Interviewer: The target is beta-1,4-galactosyltransferase, with this sequence: MIFVTVGTHYQGFERLIKKMDEIAGRISDEVIMQIGFTQYEPKNAKWFRFLEREEDILELYKKSDVIVAHAGAGTLLTALSFGKPIVVVPRLKKFGEHVDDQQLELAEALESMGKAIAVYDIEKLEDALKRAMSMKFRPLKRNRKLVNFLKEYVRGLET

The starting design is a 76-residue minibinder: SKEYEKEVEEGMLSLEEYISPEQARTVKNFVDDIGKDPNVTEENLKEAAKNISKVFGVPYEKVYKVLKAMKKVFHQ

A model of the two together, with the target as the first chain:
């Protein structure tokens, strides 16, 4: 199962959801998408916007073979805690996907640490997904530097 | 600040005429997250209000007023 999530950010993420819907129509793997405020509704995959219980979201991470996600710090921390292969697509300000380019920085950091496959050009998403699907399971080794970096990011947003 | 906190409370109660208590808690989480973000502009608040109104079936103007009040709670 492939879990796709754009988190709960109030701006939509059409670029990711539309591309993943196209891919879902060409593959046999089950795809489930959290589309949040994205207006486009997938045609080739199960989808939802928000779940009231966090436990239900966490179960999707646990059941997943690969996570395809926006580069939200909370989302990335959760995916890494389950030790799942991650394909990350940063929301970009220029496309109206986020108020700034903070997600680009997080995606670049995870890629440089070898913790995710970052996709900047959406046309490369399918190849990145295939690479992630072929990866052997590697539980997240505790990287205190990365974990602390992500926690500071989340804490900064809360203060 | 007490004035704006009360505006948020009253605004959220008015939304409960359109949505369930569970949905209202979900909307309140969005209001909190948007309100505390110092990088959110007035245009972003309008976009958020539009999206919340569309997804949850609540009046745009009520959501927009709550979002503006919450922003003042955090950045007053």
């Amino acid at each position: 199962m492939i879990f796709v999530t754009v988190g709960t950010h109030y701006q939509g993420f059409e670029r990711l959801i539309k591309k993943m819907d196209e891919i879902a129509g060409r593959i046999s793997d089950e795809v489930i998408m959290q589309i949040g405020f994205t207006q486009y509704e997938p045609k080739n995959a199960k989808w939802f916007r928000f779940l009231e219980r966090e436990e239900d979201i966490l179960e999707l991470y646990k059941k997943s073979d690969v996570i395809v996600a926006h580069a939200g710090a909370g989302t990335l921390l959760t995916a890494l805690s389950f030790g799942k292969p991650i394909v990350v697509v940063p929301r970009l300000k220029k496309f109206g996907e986020h108020v700034d380019d903070q997600q680009l920085e997080l995606a670049e950091a995870l890629e440089s640490m070898g913790k995710a496959i970052a996709v900047y050009d959406i046309e490369k998403l399918e190849d990145a997904l295939k690479r992630a699907m072929s990866m052997k399971f590697r539980p997240l080794k505790r990287n205190r530097k990365l974990v602390n970096f992500l926690k500071e990011y989340v804490r900064g947003l809360e203060t | 600040s007490k004035e704006y906190e009360k505006e948020v409370e009253e605004g959220m109660l008015s939304l409960e005429e359109y949505i369930s208590p569970e949905q209202a808690r979900t909307v309140k989480n969005f209001v909190d997250d948007i309100g505390k973000d110092p990088n959110v502009t007035e245009e972003n608040l309008k976009e958020a209000a539009k999206n919340i109104s569309k997804v949850f079936g609540v009046p745009y103007e009520k959501v927009y007023k709550v979002l503006k009040a919450m922003k003042k709670v955090f950045h007053q």

How does it sit?

Designer: Its second and third helices lie against target loops. Binder Phe30, Ile52, Val55 and Phe56 gather around target Phe37, while binder Ile34, Asn44 and Ala48 meet target Tyr10. Hydrogen bonds join binder Asn39, Glu47 and Asn51 to the target's Asp100, Gln11 and Tyr10 backbone, respectively. All structures and effects here come from a prediction model, so real binding may differ.

Interviewer: With that as the baseline, what do F30Y and N44E do?

Designer: This candidate is expected to be a much weaker binder. Phe30 originally rests against target Thr8, Phe37 and Phe50. With a hydroxyl added there and an acid replacing the residue beside target Tyr10, no reliable placement emerges, so the cause is unclear.

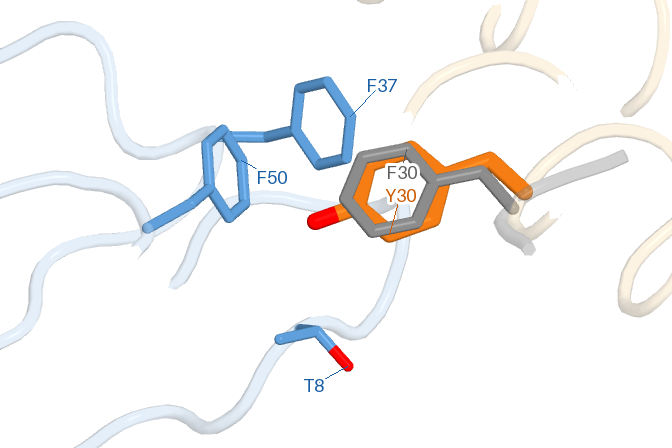
F30Y near target Thr8, Phe37 and Phe50, with the old side chain gray, the new one orange and target residues blue. The close-ups each come from a single predicted structure, whose polar contacts are dashed; some don't hold up in repeat predictions, and the text doesn't count them.

Interviewer: What about K36E with N44D?

Designer: A weaker binder is expected. Position 36 loses its faint contact with target Glu158, Asp44 only grazes target Tyr10 and Val99, and binder Asn39 loses its hydrogen bond. Two added acids may be unwelcome near target Glu158 and Asp100.

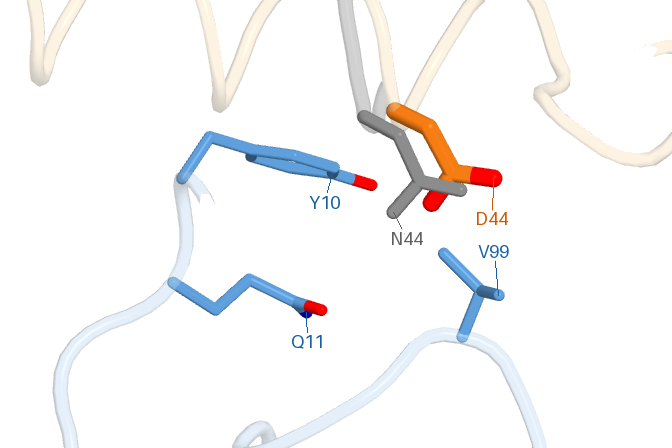
N44D with target Tyr10, Gln11 and Val99.

Interviewer: And F30I, K36V and N51K?

Designer: That is expected to be a weaker binder too. Its position on the target is uncertain. The changes remove an aromatic ring and the amide that bonds to the target's Tyr10 backbone, but I cannot separate their effects.

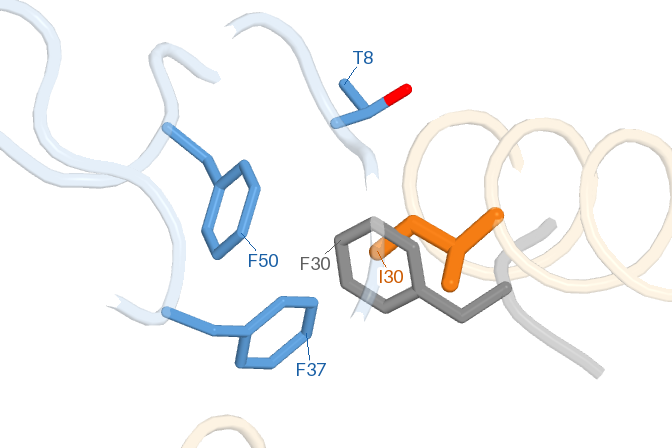
F30I with target Thr8, Phe37 and Phe50.

Interviewer: How do F30S and K54R fare?

Designer: They are expected to give a much stronger binder, and become the baseline. On helix 3, Lys54 only brushed target Gln39. Arg54 lies against it and hydrogen-bonds to the target's Phe37 backbone, despite the like charge of target Arg49 nearby. On helix 2, Ser30 makes far less contact than phenylalanine, while binder Thr26 now reaches target Phe50. The new bond, relief of crowding, or both could explain the gain.

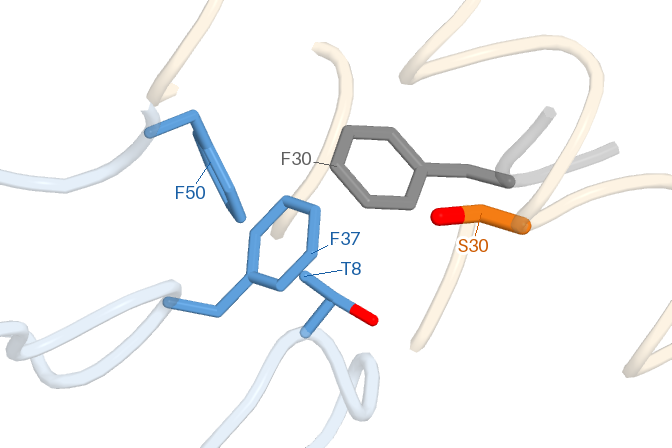
F30S with target Thr8, Phe37 and Phe50.

Interviewer: What happens with S30H and N51P?

Designer: Expect a much weaker binder. His30 fills the space by target Thr8, Phe37 and Phe50, but the binder shifts, and the hydrogen bonds from positions 47 and 51 disappear. Proline lacks asparagine's side-chain amide and probably strains helix 3.

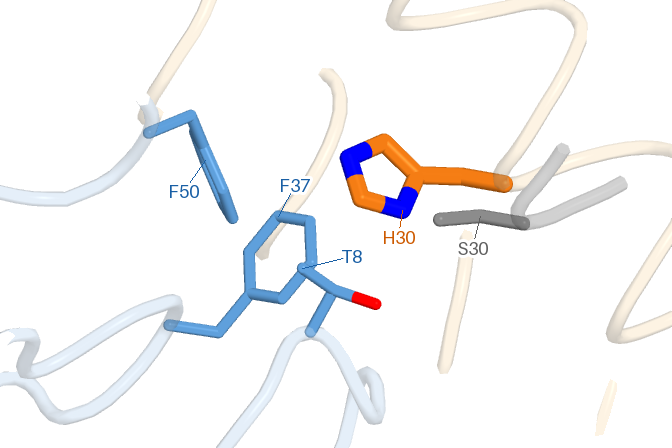
S30H with target Thr8, Phe37 and Phe50.

Interviewer: Suppose the changes are N29R, N51P and R54K.

Designer: The expected result is a far weaker binder. Pro51 and Lys54 both lose their bonds to the target backbone, and binder Glu47 lets go of target Gln11. Arg29 merely skims target Thr8, and a new bond from binder Asp33 to target His98 apparently cannot compensate.

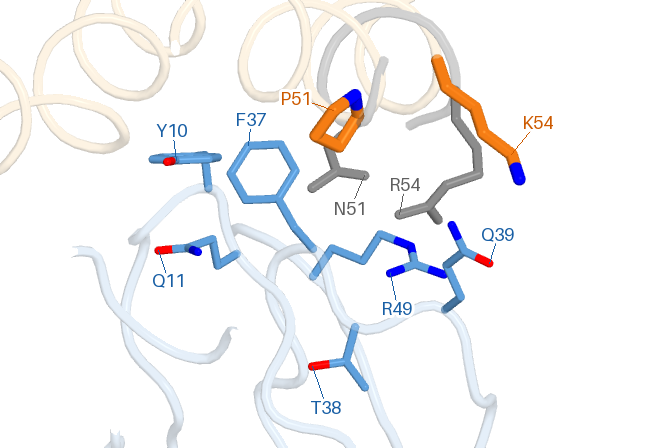
R54K and N51P with target Tyr10, Gln11, Phe37 and Gln39.

Interviewer: What of E10K, T26L and N44H?

Designer: This is expected to be a stronger binder, and all three carry into the baseline. Leu26 keeps threonine's contact with target Phe50 and extends to target Glu52. His44 settles against target Val99, which asparagine only grazed. Better surface coverage is a plausible reason, though Lys10, on helix 1 with no lasting target contact, could contribute indirectly.

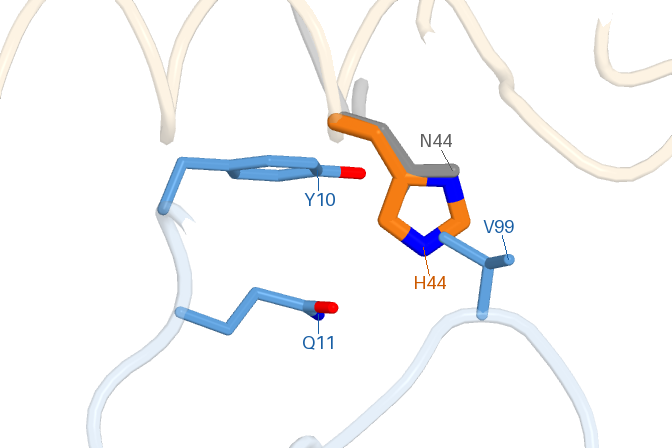
N44H with target Tyr10, Gln11 and Val99.

Interviewer: How about E16A and A24S?

Designer: A much weaker binder is expected. Neither position holds a target contact before or after, yet binder Ser30, Val31 and Asn39 lose their packing against target Phe37, Tyr10 and Val99. Local contacts do not explain this; the binder's own helices may be disturbed.

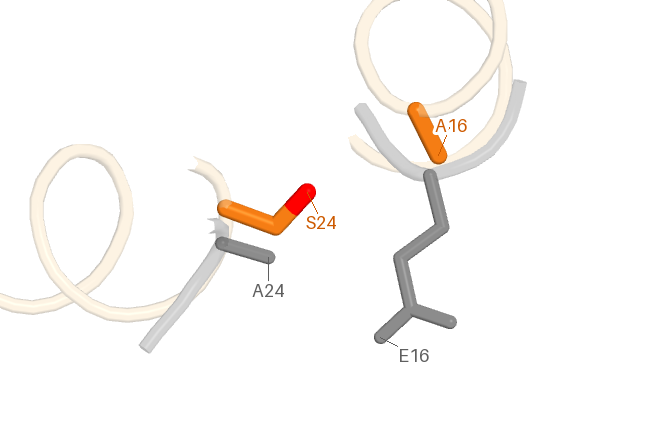
E16A and A24S, with no target residue close enough to draw.

Interviewer: Where do E22N, N39V and V55I lead?

Designer: To what is expected to be a far weaker binder. Asn22 removes a like-charge pairing with target Glu52, but Val39, in the loop, cannot hydrogen-bond to target Asp100 as asparagine does. Ile55, although larger than valine, loses target Phe50. Those losses may outweigh any charge relief.

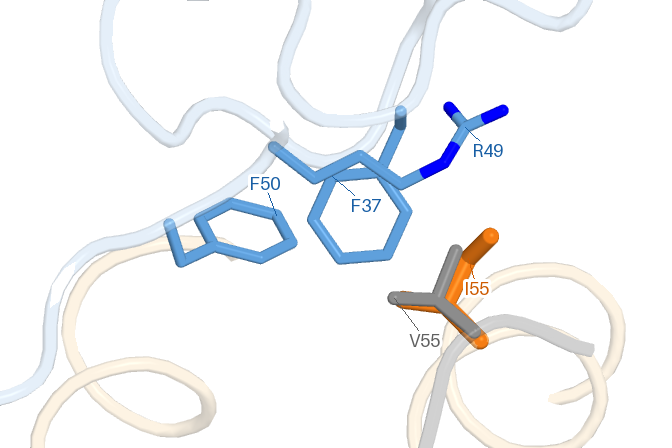
V55I with target Phe37, Arg49 and Phe50.

Interviewer: And R25K, L26K and N39Q?

Designer: They are expected to make a weaker binder. Position 25 stays out of contact. Lys26 trades leucine's packing on target Phe50 and Glu52 for a bond to the target's Leu51 backbone. Gln39 in the binder loses the bond to target Asp100, suggesting that the amide's reach matters.

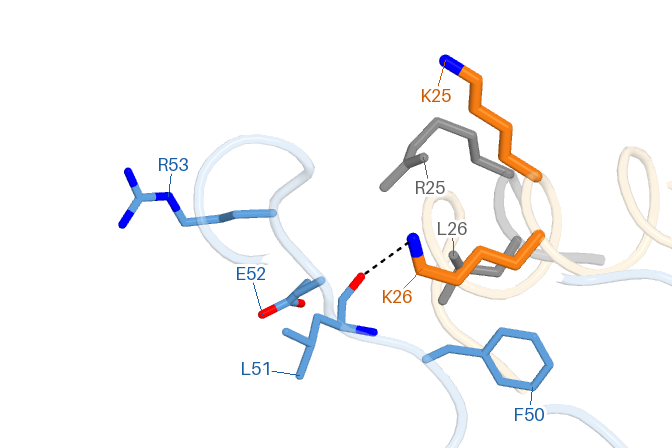
L26K and R25K with target Phe50, Leu51, Glu52 and Arg53.

Interviewer: What comes of E22A, V40L and R54K?

Designer: The candidate is expected to be a much weaker binder. Ala22 removes the repulsion with target Glu52, and Leu40 still touches target Val99. Lys54, however, bonds to target Gln39 in place of the Phe37 backbone, and binder Ser30 and Val31 lose their packing. Positive charge alone may not replace arginine's broad, bond-donating tip.

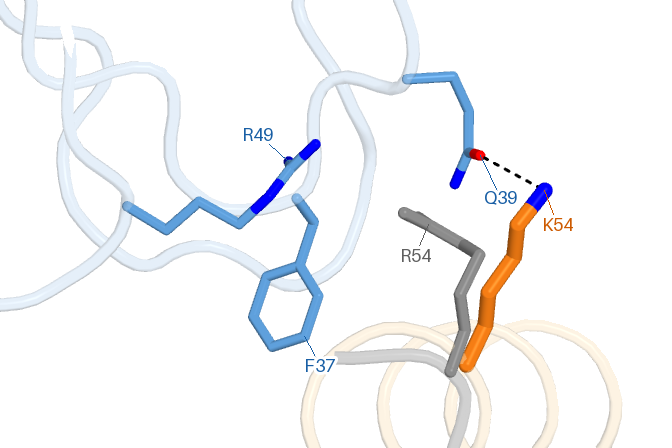
R54K with target Phe37, Gln39 and Arg49.

Interviewer: Now take S30H, H44N and R54K.

Designer: Again, a far weaker binder is expected. His30 gains a bond to the target's Thr8 backbone, but Lys54 loses its backbone bond and Asn44 moves from target Val99 to Tyr10. Binder Leu26 also leaves target Phe50, perhaps displaced by the histidine ring.

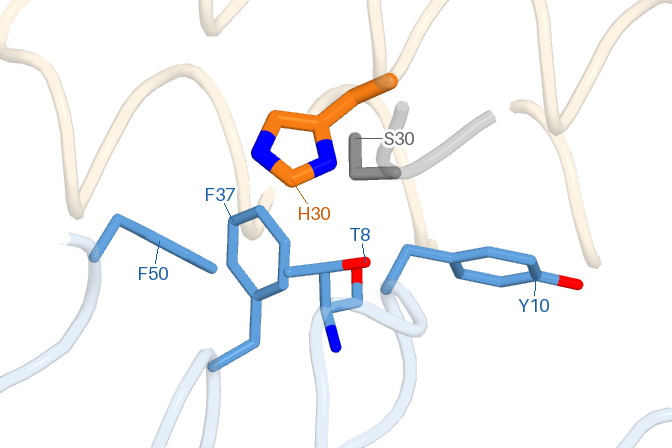
S30H with target Thr8, Tyr10, Phe37 and Phe50.

Interviewer: What do Q23N, H44L and V55I give?

Designer: They are expected to give a much weaker binder. No dependable pose is found. The changes affect positions beside target Glu52, Val99 and Phe37, respectively. Both candidates with Ile55 fare poorly, which hints at limited room without proving it.

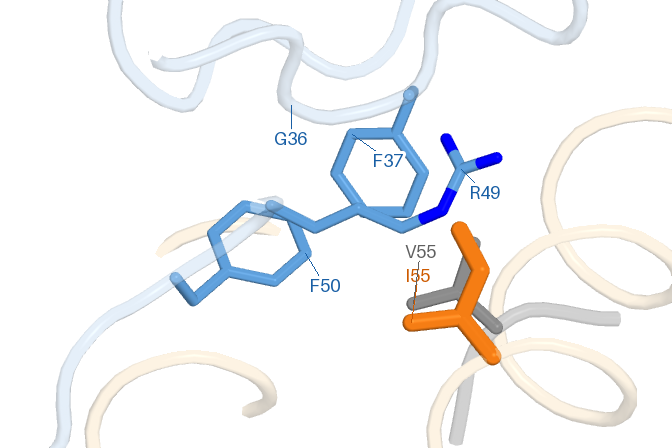
V55I with target Gly36, Phe37, Arg49 and Phe50.

Interviewer: How does R54K do alongside F56Y?

Designer: That pair is expected to be a much weaker binder. Tyr56 keeps phenylalanine's contacts with target Phe37 and Phe50, though its hydroxyl may suit that oily patch poorly. Lys54 loses the backbone bond, and three helix 2 residues lose their packing.

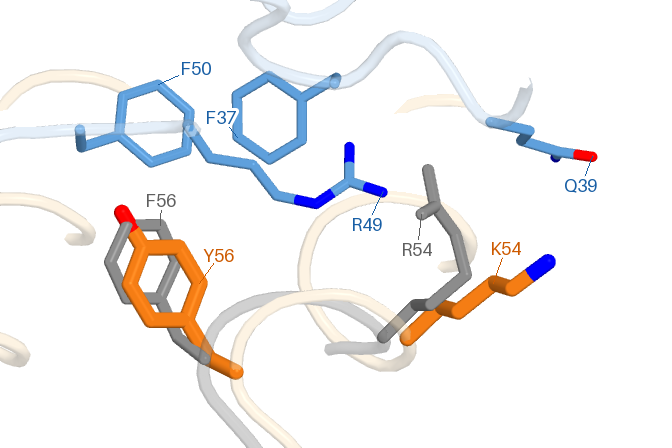
F56Y and R54K with target Phe37, Gln39, Arg49 and Phe50.

Interviewer: And D33E with R54K?

Designer: Here too, expect a far weaker binder. Unlike the shorter aspartate, Glu33 reaches the target, bonding to His9 and leaning on Tyr10. But Lys54 swaps the target's Phe37 backbone for Gln39, and packing at binder positions 30, 31 and 39 is lost. New contacts need not mean a better fit.

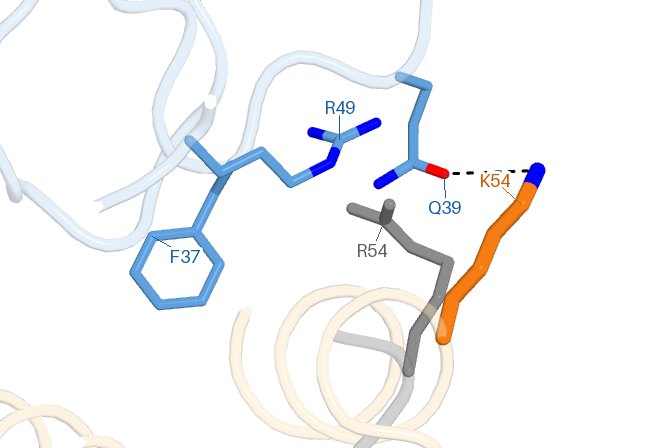
R54K with target Phe37, Gln39 and Arg49.

Interviewer: What about I34F, E47L and N51G?

Designer: A much weaker binder is expected. The model cannot place it with confidence. Leu47 and Gly51 lack the groups that bond to target Gln11 and Tyr10, and Phe34 adds bulk where isoleucine meets that tyrosine. Any of these could be responsible.

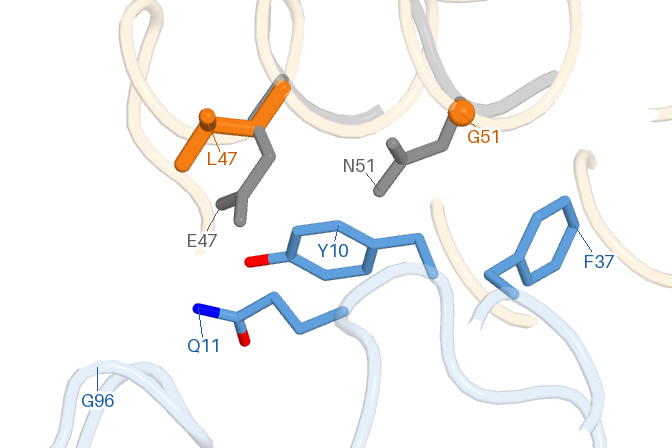
N51G and E47L with target Tyr10, Gln11, Phe37 and Gly96.

Interviewer: Consider N29R, S30H and R54K.

Designer: This combination is expected to be a far weaker binder. Arg29 bonds to the backbone of target Glu52, binder Arg25 forms a salt bridge with that residue, and His30 broadens its contacts. Yet position 54 loses its backbone bond, and binder Val31 and Val55 leave target Tyr10 and Phe50. The gains at the edge seem not to repay those losses.

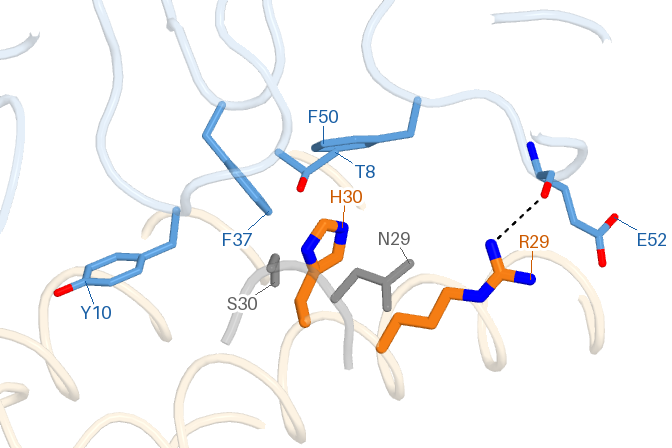
S30H and N29R with target Thr8, Phe37, Phe50 and Glu52.

Interviewer: What happens with S30F, H44F and I52M?

Designer: The expectation is a much weaker binder. It adopts a different pose, with Phe30 among target Ala73, Leu76, Leu77, Leu80 and Leu106, Met52 on target Leu77, and Phe44 on target Gly74. The added hydrophobic surface may draw it away from target Phe37 and Val99.

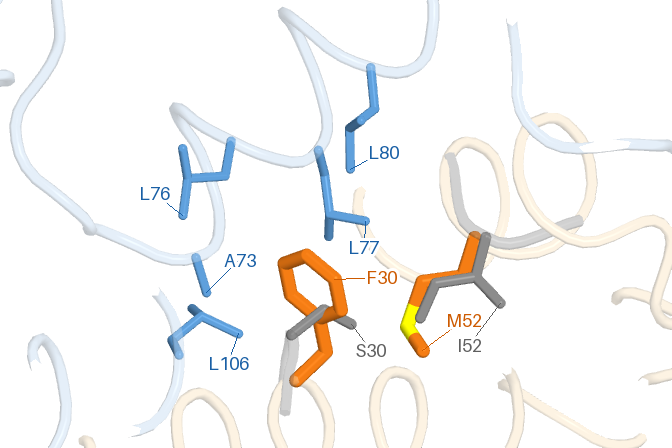
S30F and I52M, with the old binder laid onto the new pose, near target Ala73, Leu76, Leu77, Leu80 and Leu106.

Interviewer: And S30H with N39S?

Designer: That is expected to be a weaker binder. His30 adds contact with target Phe50 while binder Leu26 loses it, suggesting that they compete for space. Ser39 appears too short to keep asparagine's bond to target Asp100.

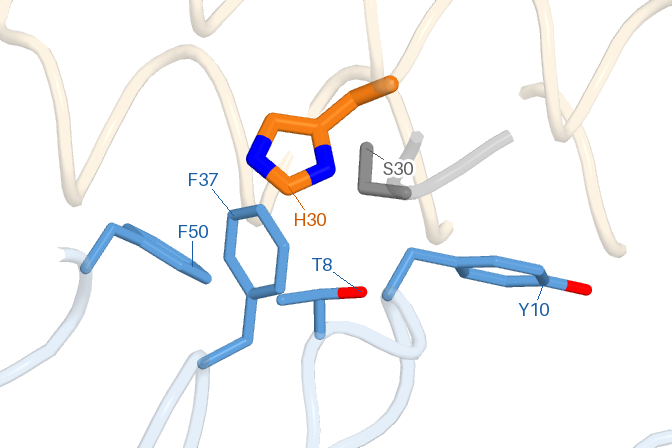
S30H with target Thr8, Tyr10, Phe37 and Phe50.

Interviewer: Which design comes out best overall?

Designer: The one carrying E10K, T26L, F30S, N44H and K54R. It has a confidently predicted interface and is expected to be a much stronger binder than the start. Its sequence is: SKEYEKEVEKGMLSLEEYISPEQARLVKNSVDDIGKDPNVTEEHLKEAAKNISRVFGVPYEKVYKVLKAMKKVFHQ

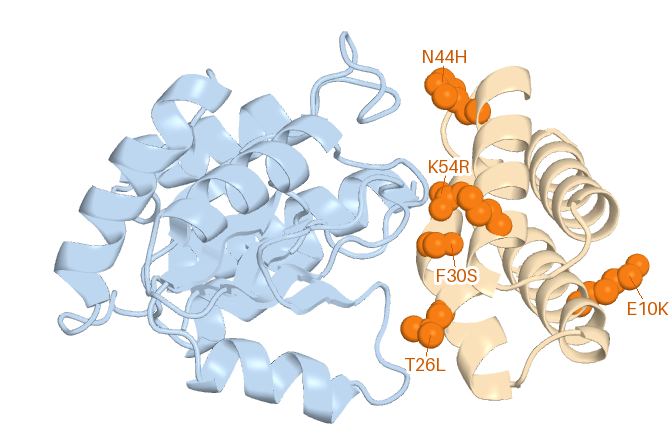
The final complex, with the target pale blue, the binder pale orange and side chains that differ from the start as orange spheres.

Interviewer: So what does this target want from a binder?

Designer: The predictions favor hydrophobic cover for its aromatic residues: binder Leu26, Ile52, Val55 and Phe56 around target Phe37 and Phe50, and binder Val31, Ile34 and Ala48 against target Tyr10. They also favor a small residue at binder position 30, and His44 beside target Val99.

Around that cover, they favor precisely placed polar groups: binder Arg54 and Asn51 for the target's Phe37 and Tyr10 backbones, binder Glu47 for target Gln11, and binder Asn39 for target Asp100.

They argue against lysine at 54, bulk at 30, acids at 44, proline or glycine at 51, and replacing Asn39. Even changes away from the interface can be costly. Since every candidate combines changes, these preferences are inferred from patterns, and none is established alone.